# Side-chain substitutions in a minibinder against a bacterial histidine phosphatase

The target was a bacterial protein of the histidine phosphatase family. The site lay mainly along its C-terminal strand and the loops nearby, and the starting binder was a 70-residue miniprotein. All structures and binding outcomes described here were predicted by computation; none was measured in an assay.

Target sequence: MNNLFLRHGEVQNLKNIQYGSLPGYFLSEKGVLQAKKIGKLIKKDYKIKKIISSPLLRARETALAVNESLGLDITYSQNLTEWPGVSNWHGLTIEEIKLTADYKSYNEKSITLIKTKEPLEKVYERVFKLFSNNTDTLFISHQDTIRAFTYFYLKDENFSINRPYHCELQLIKNQNILSMTV

Starting binder: MMRARVYTADGEVLATVIYNDAYAEEAKALARSYIESLPPEEREGAYVRKKRYDDPDEGNEELVFIYPNN

Folding the sequences together gives this model.
Amino acid sequence: MNNLFLRHGEVQNLKNIQYGSLPGYFLSEKGVLQAKKIGKLIKKDYKIKKIISSPLLRARETALAVNESLGLDITYSQNLTEWPGVSNWHGLTIEEIKLTADYKSYNEKSITLIKTKEPLEKVYERVFKLFSNNTDTLFISHQDTIRAFTYFYLKDENFSINRPYHCELQLIKNQNILSMTV
Amino acid sequence: MMRARVYTADGEVLATVIYNDAYAEEAKALARSYIESLPPEEREGAYVRKKRYDDPDEGNEELVFIYPNN
């Protein structure tokens, strides 16, 4: 049976800042359309029985938009919230972040050298609890939370390999990632 | 690590499989199963190409198959 991961849709971000795990970022018009479109793909191609979503606003809005086609029960879990990451990036523009030393580590497979309040292994553990106890479930989450899960679950040696786009749908099967976008 | 992309007959990317060489047969089967999940009119001529995930040269993509051929 198939469990799917979905990164939330594009958020309204006029100042192009890294919002990280910050609350209050809502979907852009494009993000809503992305979510509706991927929901139709899921309806057509998969037998999903329920949705479990991050409680952050952008994920909740994605879940509601996806669910227009699916009509499923939605529950919310803190276990799917974004990785808090490198906290000194919050509120900076992407351009400003690229100038930090930690950005190089984040991009160059050296992620374990970045000091965080929540280690990536703990992110994996909280997501794995949901993944292992559910079937035919759509999990709606965030870029780095999904990356942490796939990195540890697949025993990947390169944290930078999986970087899901907004509303990228991922199926994990037999040590492979099938990635789909609309 | 390898990357296999599933294309429409017109060359639009539909899906990507990221895989270790040890699981190449499973990855090929997953890509084929994905094509078979498409509407019947969209299956014919869909194709899969692969390369090393960390290879920046898109010209190094190698054809795996064109549906329905193996």
């Amino acid at each position: 049976m198939n469990n799917l991961f979905l990164r939330h849709g594009e958020v309204q971000n006029l100042k192009n800042i890294q919002y990280g795990s910050l609350p209050g970022y809502f979907l852009s018009e494009k993000g809503v359309l992305q979510a509706k479109k991927i929901g139709k793909l899921i309806k057509k191609d998969y037998k999903i029985k329920k949705i479990i979503s991050s409680p952050l606003l952008r994920a909740r809005e994605t879940a509601l938009a996806v669910n227009e086609s699916l009509g499923l029960d939605i529950t919310y879990s803190q276990n799917l919230t974004e990785w808090p990451g490198v906290s000194n990036w919050h509120g900076l523009t992407i351009e400003e972040i690229k100038l930090t030393a930690d950005y190089k580590s984040y991009n160059e497979k050296s992620i374990t050298l970045i000091k965080t309040k929540e280690p990536l292994e703990k992110v994996y553990e909280r997501v794995f609890k949901l993944f292992s106890n559910n079937t035919d479930t759509l999990f709606i989450s965030h870029q780095d939370t999904i990356r942490a899960f796939t990195y540890f679950y697949l025993k990947d040696e390169n944290f930078s390999i999986n970087r899901p786009y907004h509303c990228e749908l991922q199926l994990i099967k037999n040590q492979n990632i099938l990635s789909m976008t609309v | 690590m390898m990357r296999a992309r599933v294309y429409t007959a017109d060359g639009e990317v539909l899906a990507t499989v990221i895989y270790n060489d040890a699981y190449a047969e499973e990855a090929k089967a997953l890509a084929r199963s994905y094509i078979e999940s498409l509407p019947p009119e969209e299956r014919e001529g869909a194709y899969v190409r692969k390369k090393r995930y960390d290879d920046p040269d898109e010209g190094n993509e190698e054809l795996v198959f064109i549906y329905p051929n193996n």

In the starting model, the binder's second strand paired with the target's strand around I177 and S179, its first helix lay against target N174, L178 and M180, and a loop reached target I161. Each mutant was built on the baseline, the best design up to that point, and compared with it. Substitutions always refer to the binder.

## 1. E26P/Y34F

Both positions lay in the first helix, where E26 touched target N174 and Y34 rested against target L178 and M180. Computed binding was essentially unchanged, and the baseline stood. P26 only grazed N174 and N176, while F34 kept the tyrosine's partners, suggesting that this hydrophobic patch needed no hydroxyl.

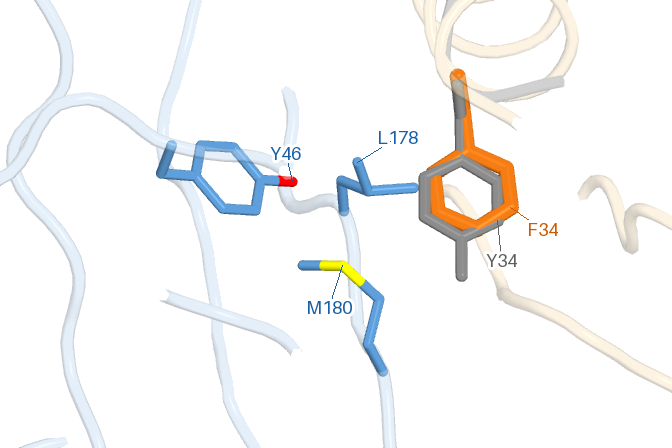
Y34F near target Y46, L178 and M180, with the old side chain in gray, the new one in orange and target residues in blue. Only one of the repeated predictions is pictured each time, with dashes for its possible hydrogen bonds; the text counts only contacts that most of the models share.

## 2. Y23L/A27S

Y23, in the loop before the first helix, lay against target Q175, and A27, within the helix, brushed target N176. Predicted binding was far weaker, and the mutant was discarded. It could not be placed reliably on the target. Loss of the flat ring or a polar group at a snug helical position could have been responsible.

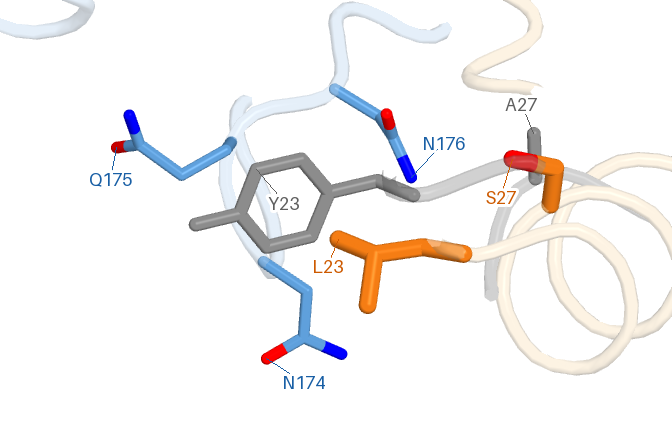
Y23L/A27S laid onto the earlier design's pose, with target N174, Q175 and N176.

## 3. Y53R

The binder's loop residue Y53 touched target I161 and hydrogen-bonded to its backbone. The mutant was a better predicted binder and became the baseline. R53 preserved both interactions and also reached target N162. A long, flexible hydrogen-bond donor may have suited this partly polar loop, although the added contact need not have caused the gain.

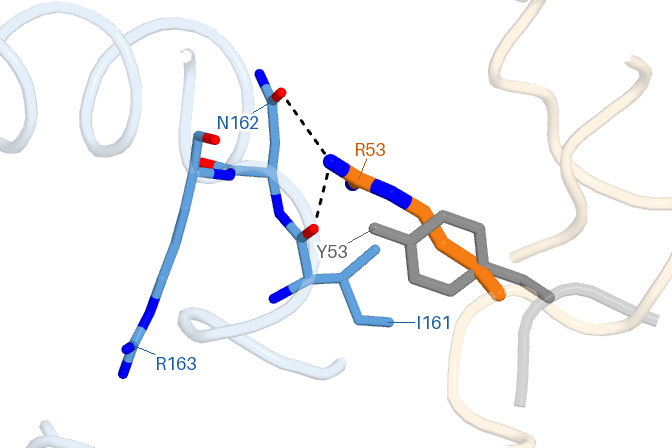
Y53R with target I161, N162 and R163.

## 4. I18L

I18, in the second strand, made a backbone hydrogen bond with target I177. Leucine was predicted to bind about as well and was not retained. Its backbone bonded to target S179 instead, hinting that the strands could pair in another register at little cost.

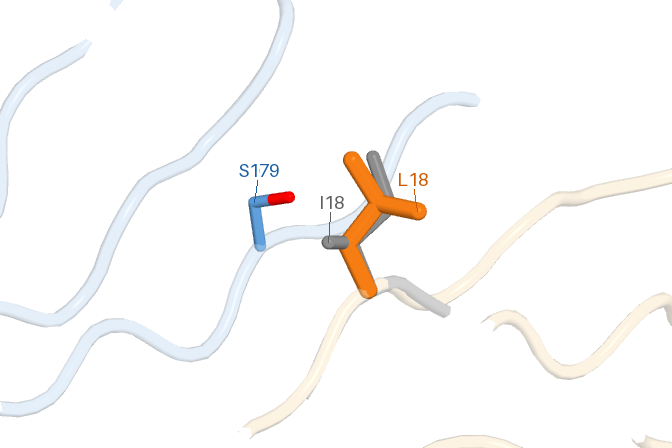
I18L beside target S179, with the old binder laid onto the new pose.

## 5. Y23F

This substitution removed the hydroxyl from the loop tyrosine that contacted target Q175. Computed binding held level, so tyrosine stayed. F23 also lay against Q175, which suggested that the ring was sufficient for this contact.

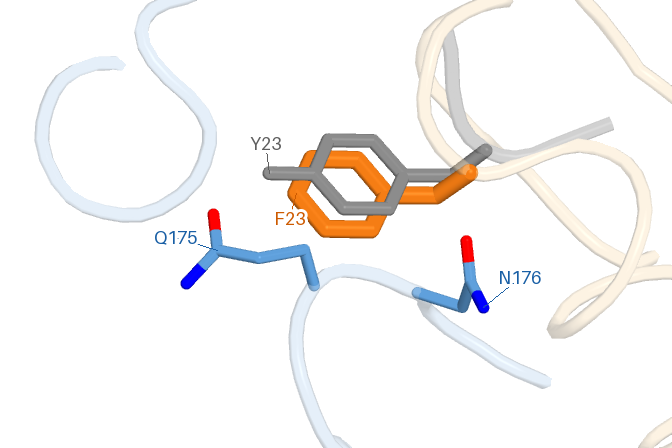
Y23F with target Q175 and N176.

## 6. Y19L

In the baseline, Y19 of the second strand made only glancing contact with target N176. Leucine was predicted to weaken binding greatly and was rejected. No dependable binding mode emerged. So light a contact did not explain the loss; the tyrosine may have supported the binder's own fold.

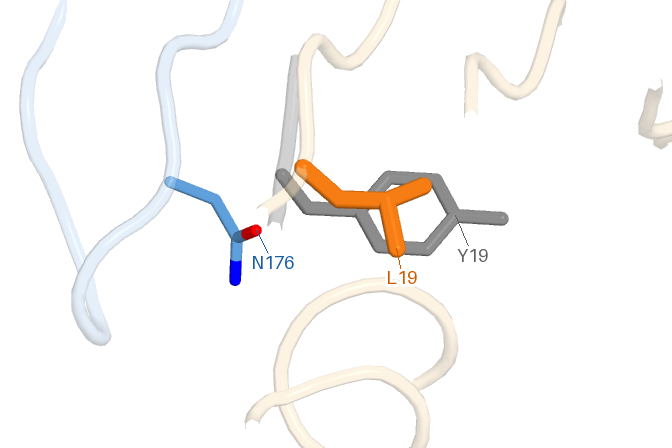
Y19L beside target N176.

## 7. E26I/L30I

In the first helix, E26 skimmed target N176 and L30 sat against target L178. Computed binding went down sharply, leaving the baseline in place. The mutant's position on the target was uncertain. Isoleucine branches close to the backbone and favors helices less than either original residue, so either substitution might have disturbed this helix.

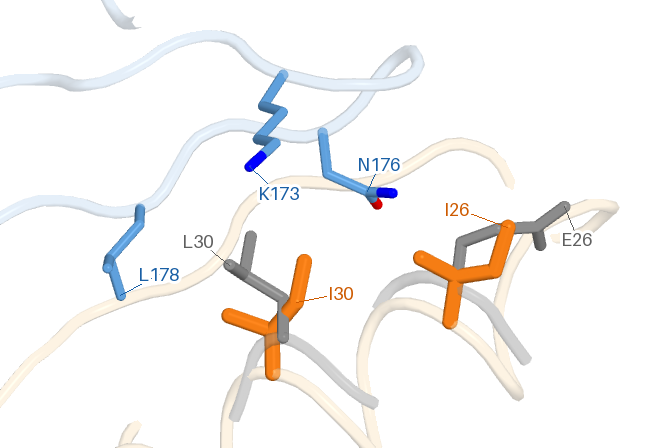
E26I/L30I with target K173, N176 and L178.

## 8. I18P

Proline replaced the strand isoleucine whose backbone bonded to target I177. This mutant was a much poorer predicted binder and was dropped. The model found no convincing pose. Proline lacks an amide hydrogen and distorts strands, so it probably broke the pairing that both isoleucine and leucine could sustain.

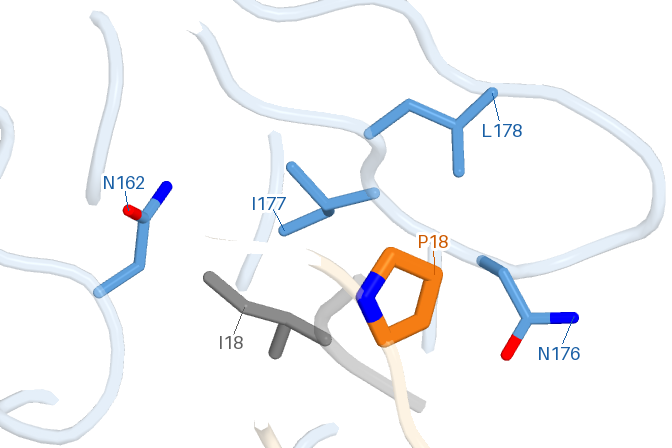
I18P with target N162, N176, I177 and L178.

## 9. A15H/L30Q

A15, in the second strand, lightly touched target L178, S179 and M180, while L30 met L178 from the helix. Predicted binding was weaker, and neither substitution was kept. The complex could not be modelled with confidence. Both substitutions brought polar groups toward a hydrophobic patch, a plausible cost that could not be assigned to either alone.

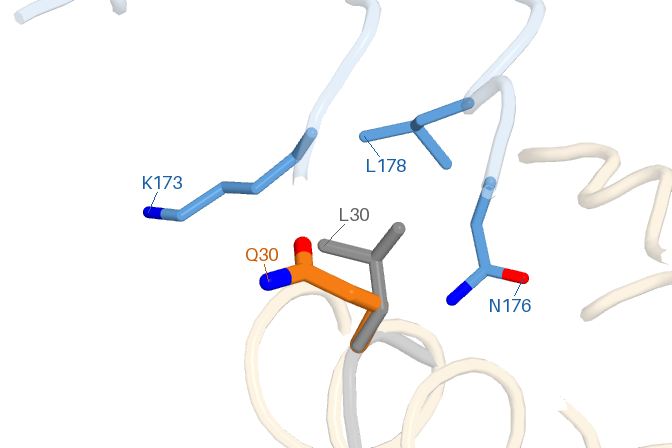
L30Q laid onto the earlier design's pose, with target K173, N176 and L178.

## 10. R53W

The loop arginine contacted target I161 and N162 and bonded to the I161 backbone. Tryptophan left computed binding much as it was, and arginine remained. W53 lost the hydrogen bond but spread across target N158, S160 and I161, its broad ring perhaps compensating.

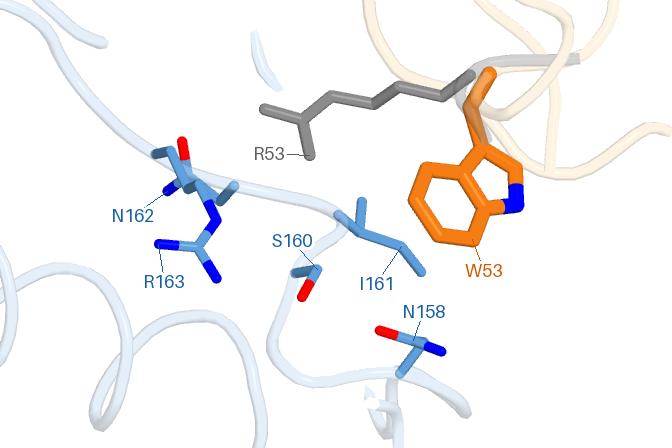
R53W with target N158, S160, I161, N162 and R163.

## 11. R53M

The same arginine, lying against target I161 and N162, was exchanged for the uncharged methionine. The mutant was predicted to bind about equally well, and the baseline was retained. M53 had no persistent target contact, but binder V17 now met target L178 and binder L30 met target D45. These contacts may have offset the loss, or the arginine's interactions may have mattered little.

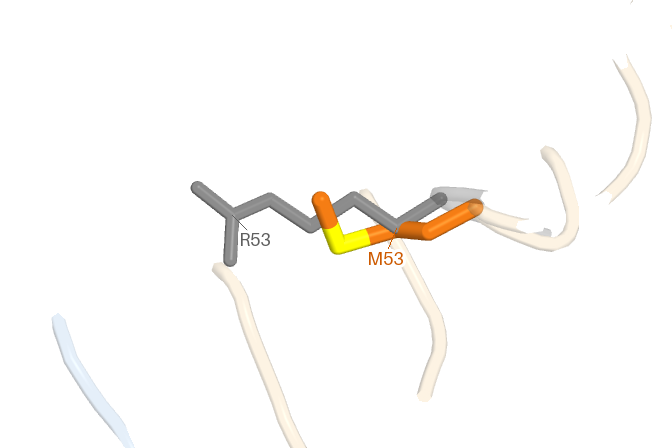
R53M with the old binder laid onto the new pose and no target residue close enough to be drawn.

## 12. A15Q/T16G

In the second strand, A15 bordered target L178, S179 and M180, and T16 made a backbone hydrogen bond with S179. Computed binding went down, and the pair was set aside. Q15 bonded to the S179 backbone and touched M180, while G16 kept its backbone bond. The pose shifted, bringing binder V17 and L30 against target N176. Glycine may have loosened the strand, or the larger glutamine may have displaced it; the extra contacts brought no net benefit.

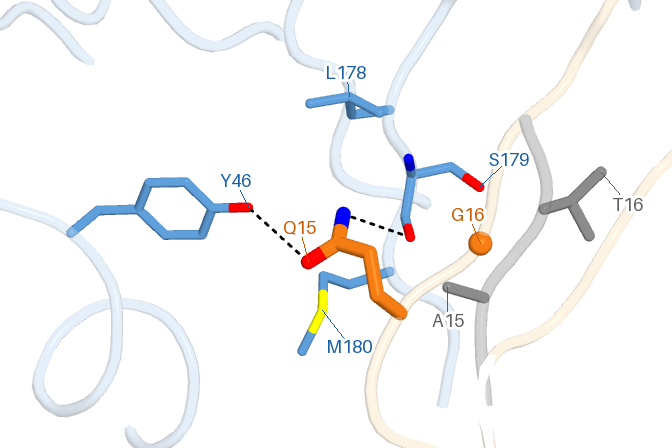
A15Q/T16G with target Y46, L178, S179 and M180.

## 13. A15D

Here the alanine facing target L178, S179 and M180 was changed alone. The mutant was predicted to bind far worse and was not carried forward. It had no reliable placement. Aspartate is a poor strand former, and burying its charge beside leucine and methionine was probably costly. With the histidine and glutamine mutants, this suggested a preference for a small, nonpolar residue.

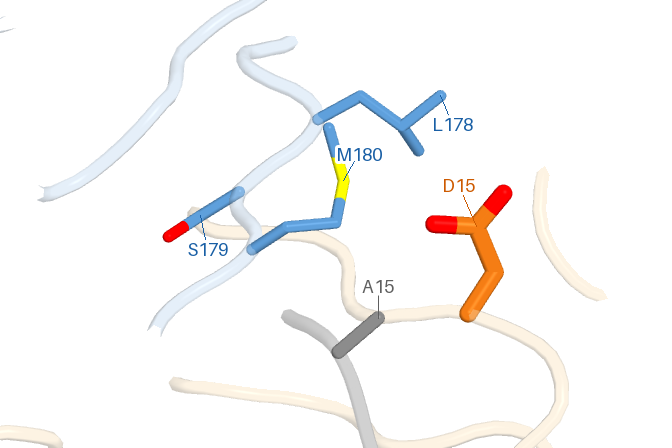
A15D with target L178, S179 and M180.

## 14. R53V

A short, branched valine replaced the arginine that reached target I161 and N162. Predicted binding was comparable, and the baseline did not change. V53 made no lasting contact, while binder V17, Y23 and L30 gained contacts with target L178, I177 and D45, respectively. Position 53 thus appeared permissive, and its contacts did not explain the earlier advantage of arginine over tyrosine.

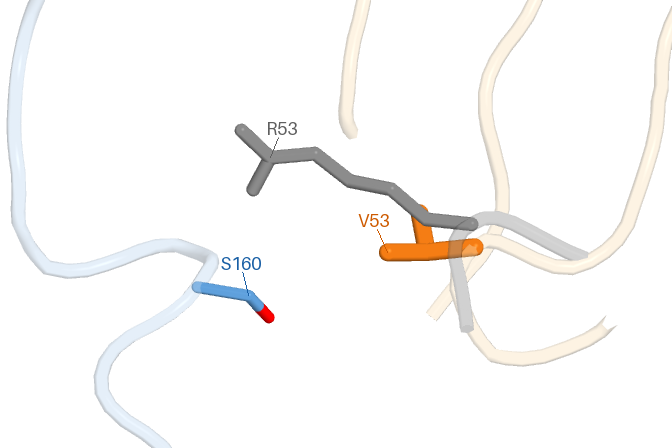
R53V near target S160, with the old binder laid onto the new pose.

## 15. T16W

T16 engaged the target through its backbone hydrogen bond with S179. Tryptophan was predicted to strengthen binding, and this mutant became the baseline. W16 kept that bond and laid its ring against target Y165, E168, S179 and T181. Binder V17 also gained contact with target L178, and binder Y23 with target N174. The large indole probably covered a surface beyond threonine's reach without disturbing strand pairing.

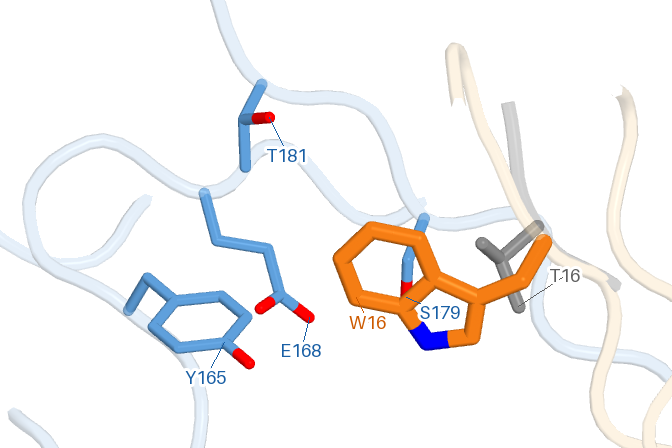
T16W with target Y165, E168, S179 and T181.

## 16. D54E/I66T

The loop residue D54 grazed target I161, whereas I66, in the fourth strand, had no consistent target contact. Computed binding went up, and both substitutions entered the baseline. E54 settled against I161, T66 remained off the interface, and binder Y23 lost its contact with target N174. Glutamate's extra methylene may have improved packing, but an indirect effect of T66 could not be excluded.

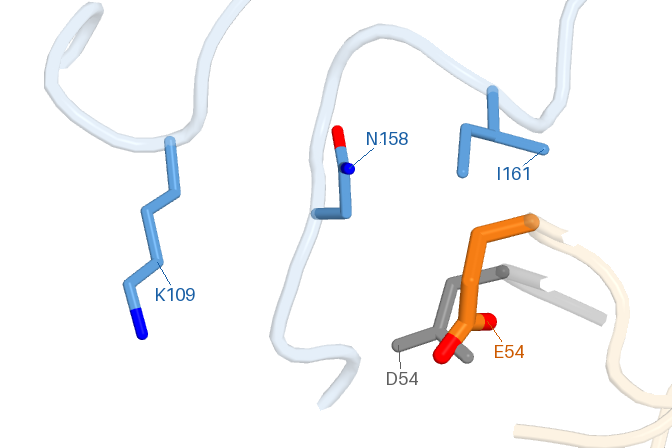
D54E with target K109, N158 and I161.

## The resulting design and the target's preferences

The best design carried T16W/Y53R/D54E/I66T. Its predicted binding was far stronger than that of the starting binder, and its interface was modelled with confidence.

Final binder: MMRARVYTADGEVLAWVIYNDAYAEEAKALARSYIESLPPEEREGAYVRKKRREDPDEGNEELVFTYPNN

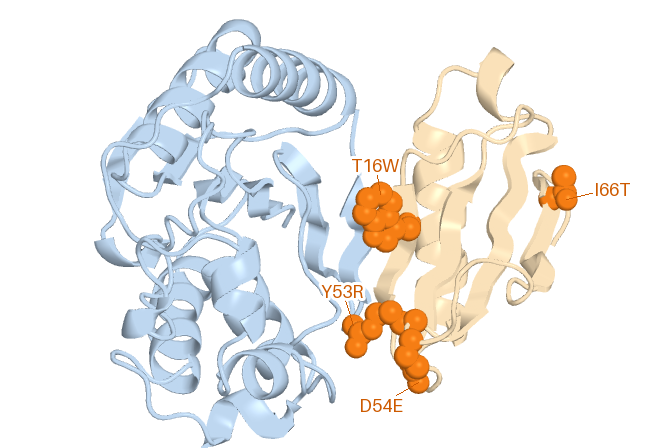
The final complex, with the target in pale blue, the binder in pale orange and side chains that differ from the start as orange spheres.

The predictions favored an intact strand pairing, with the backbones of binder L14, W16 and I18 bonded to target T181, S179 and I177. Along this strand they favored tryptophan at 16, over target Y165 and E168, a small alanine at 15, isoleucine or leucine at 18, and tyrosine over leucine at 19. Target L178 and M180 were covered by the hydrophobic binder residues A15, V17, L30 and Y34, and either tyrosine or phenylalanine served at 23, against target Q175.

At the target's I161 loop, binder E54 provided packing and R53 formed a salt bridge with target D156 in the final model, although varied side chains had been tolerated at 53. The predictions most clearly disfavored proline at 18, aspartate at 15 and leucine at 19. Paired substitutions also argued, less directly, against glycine at 16, bulky polar residues at 15, loss of the ring at 23 and replacement of L30.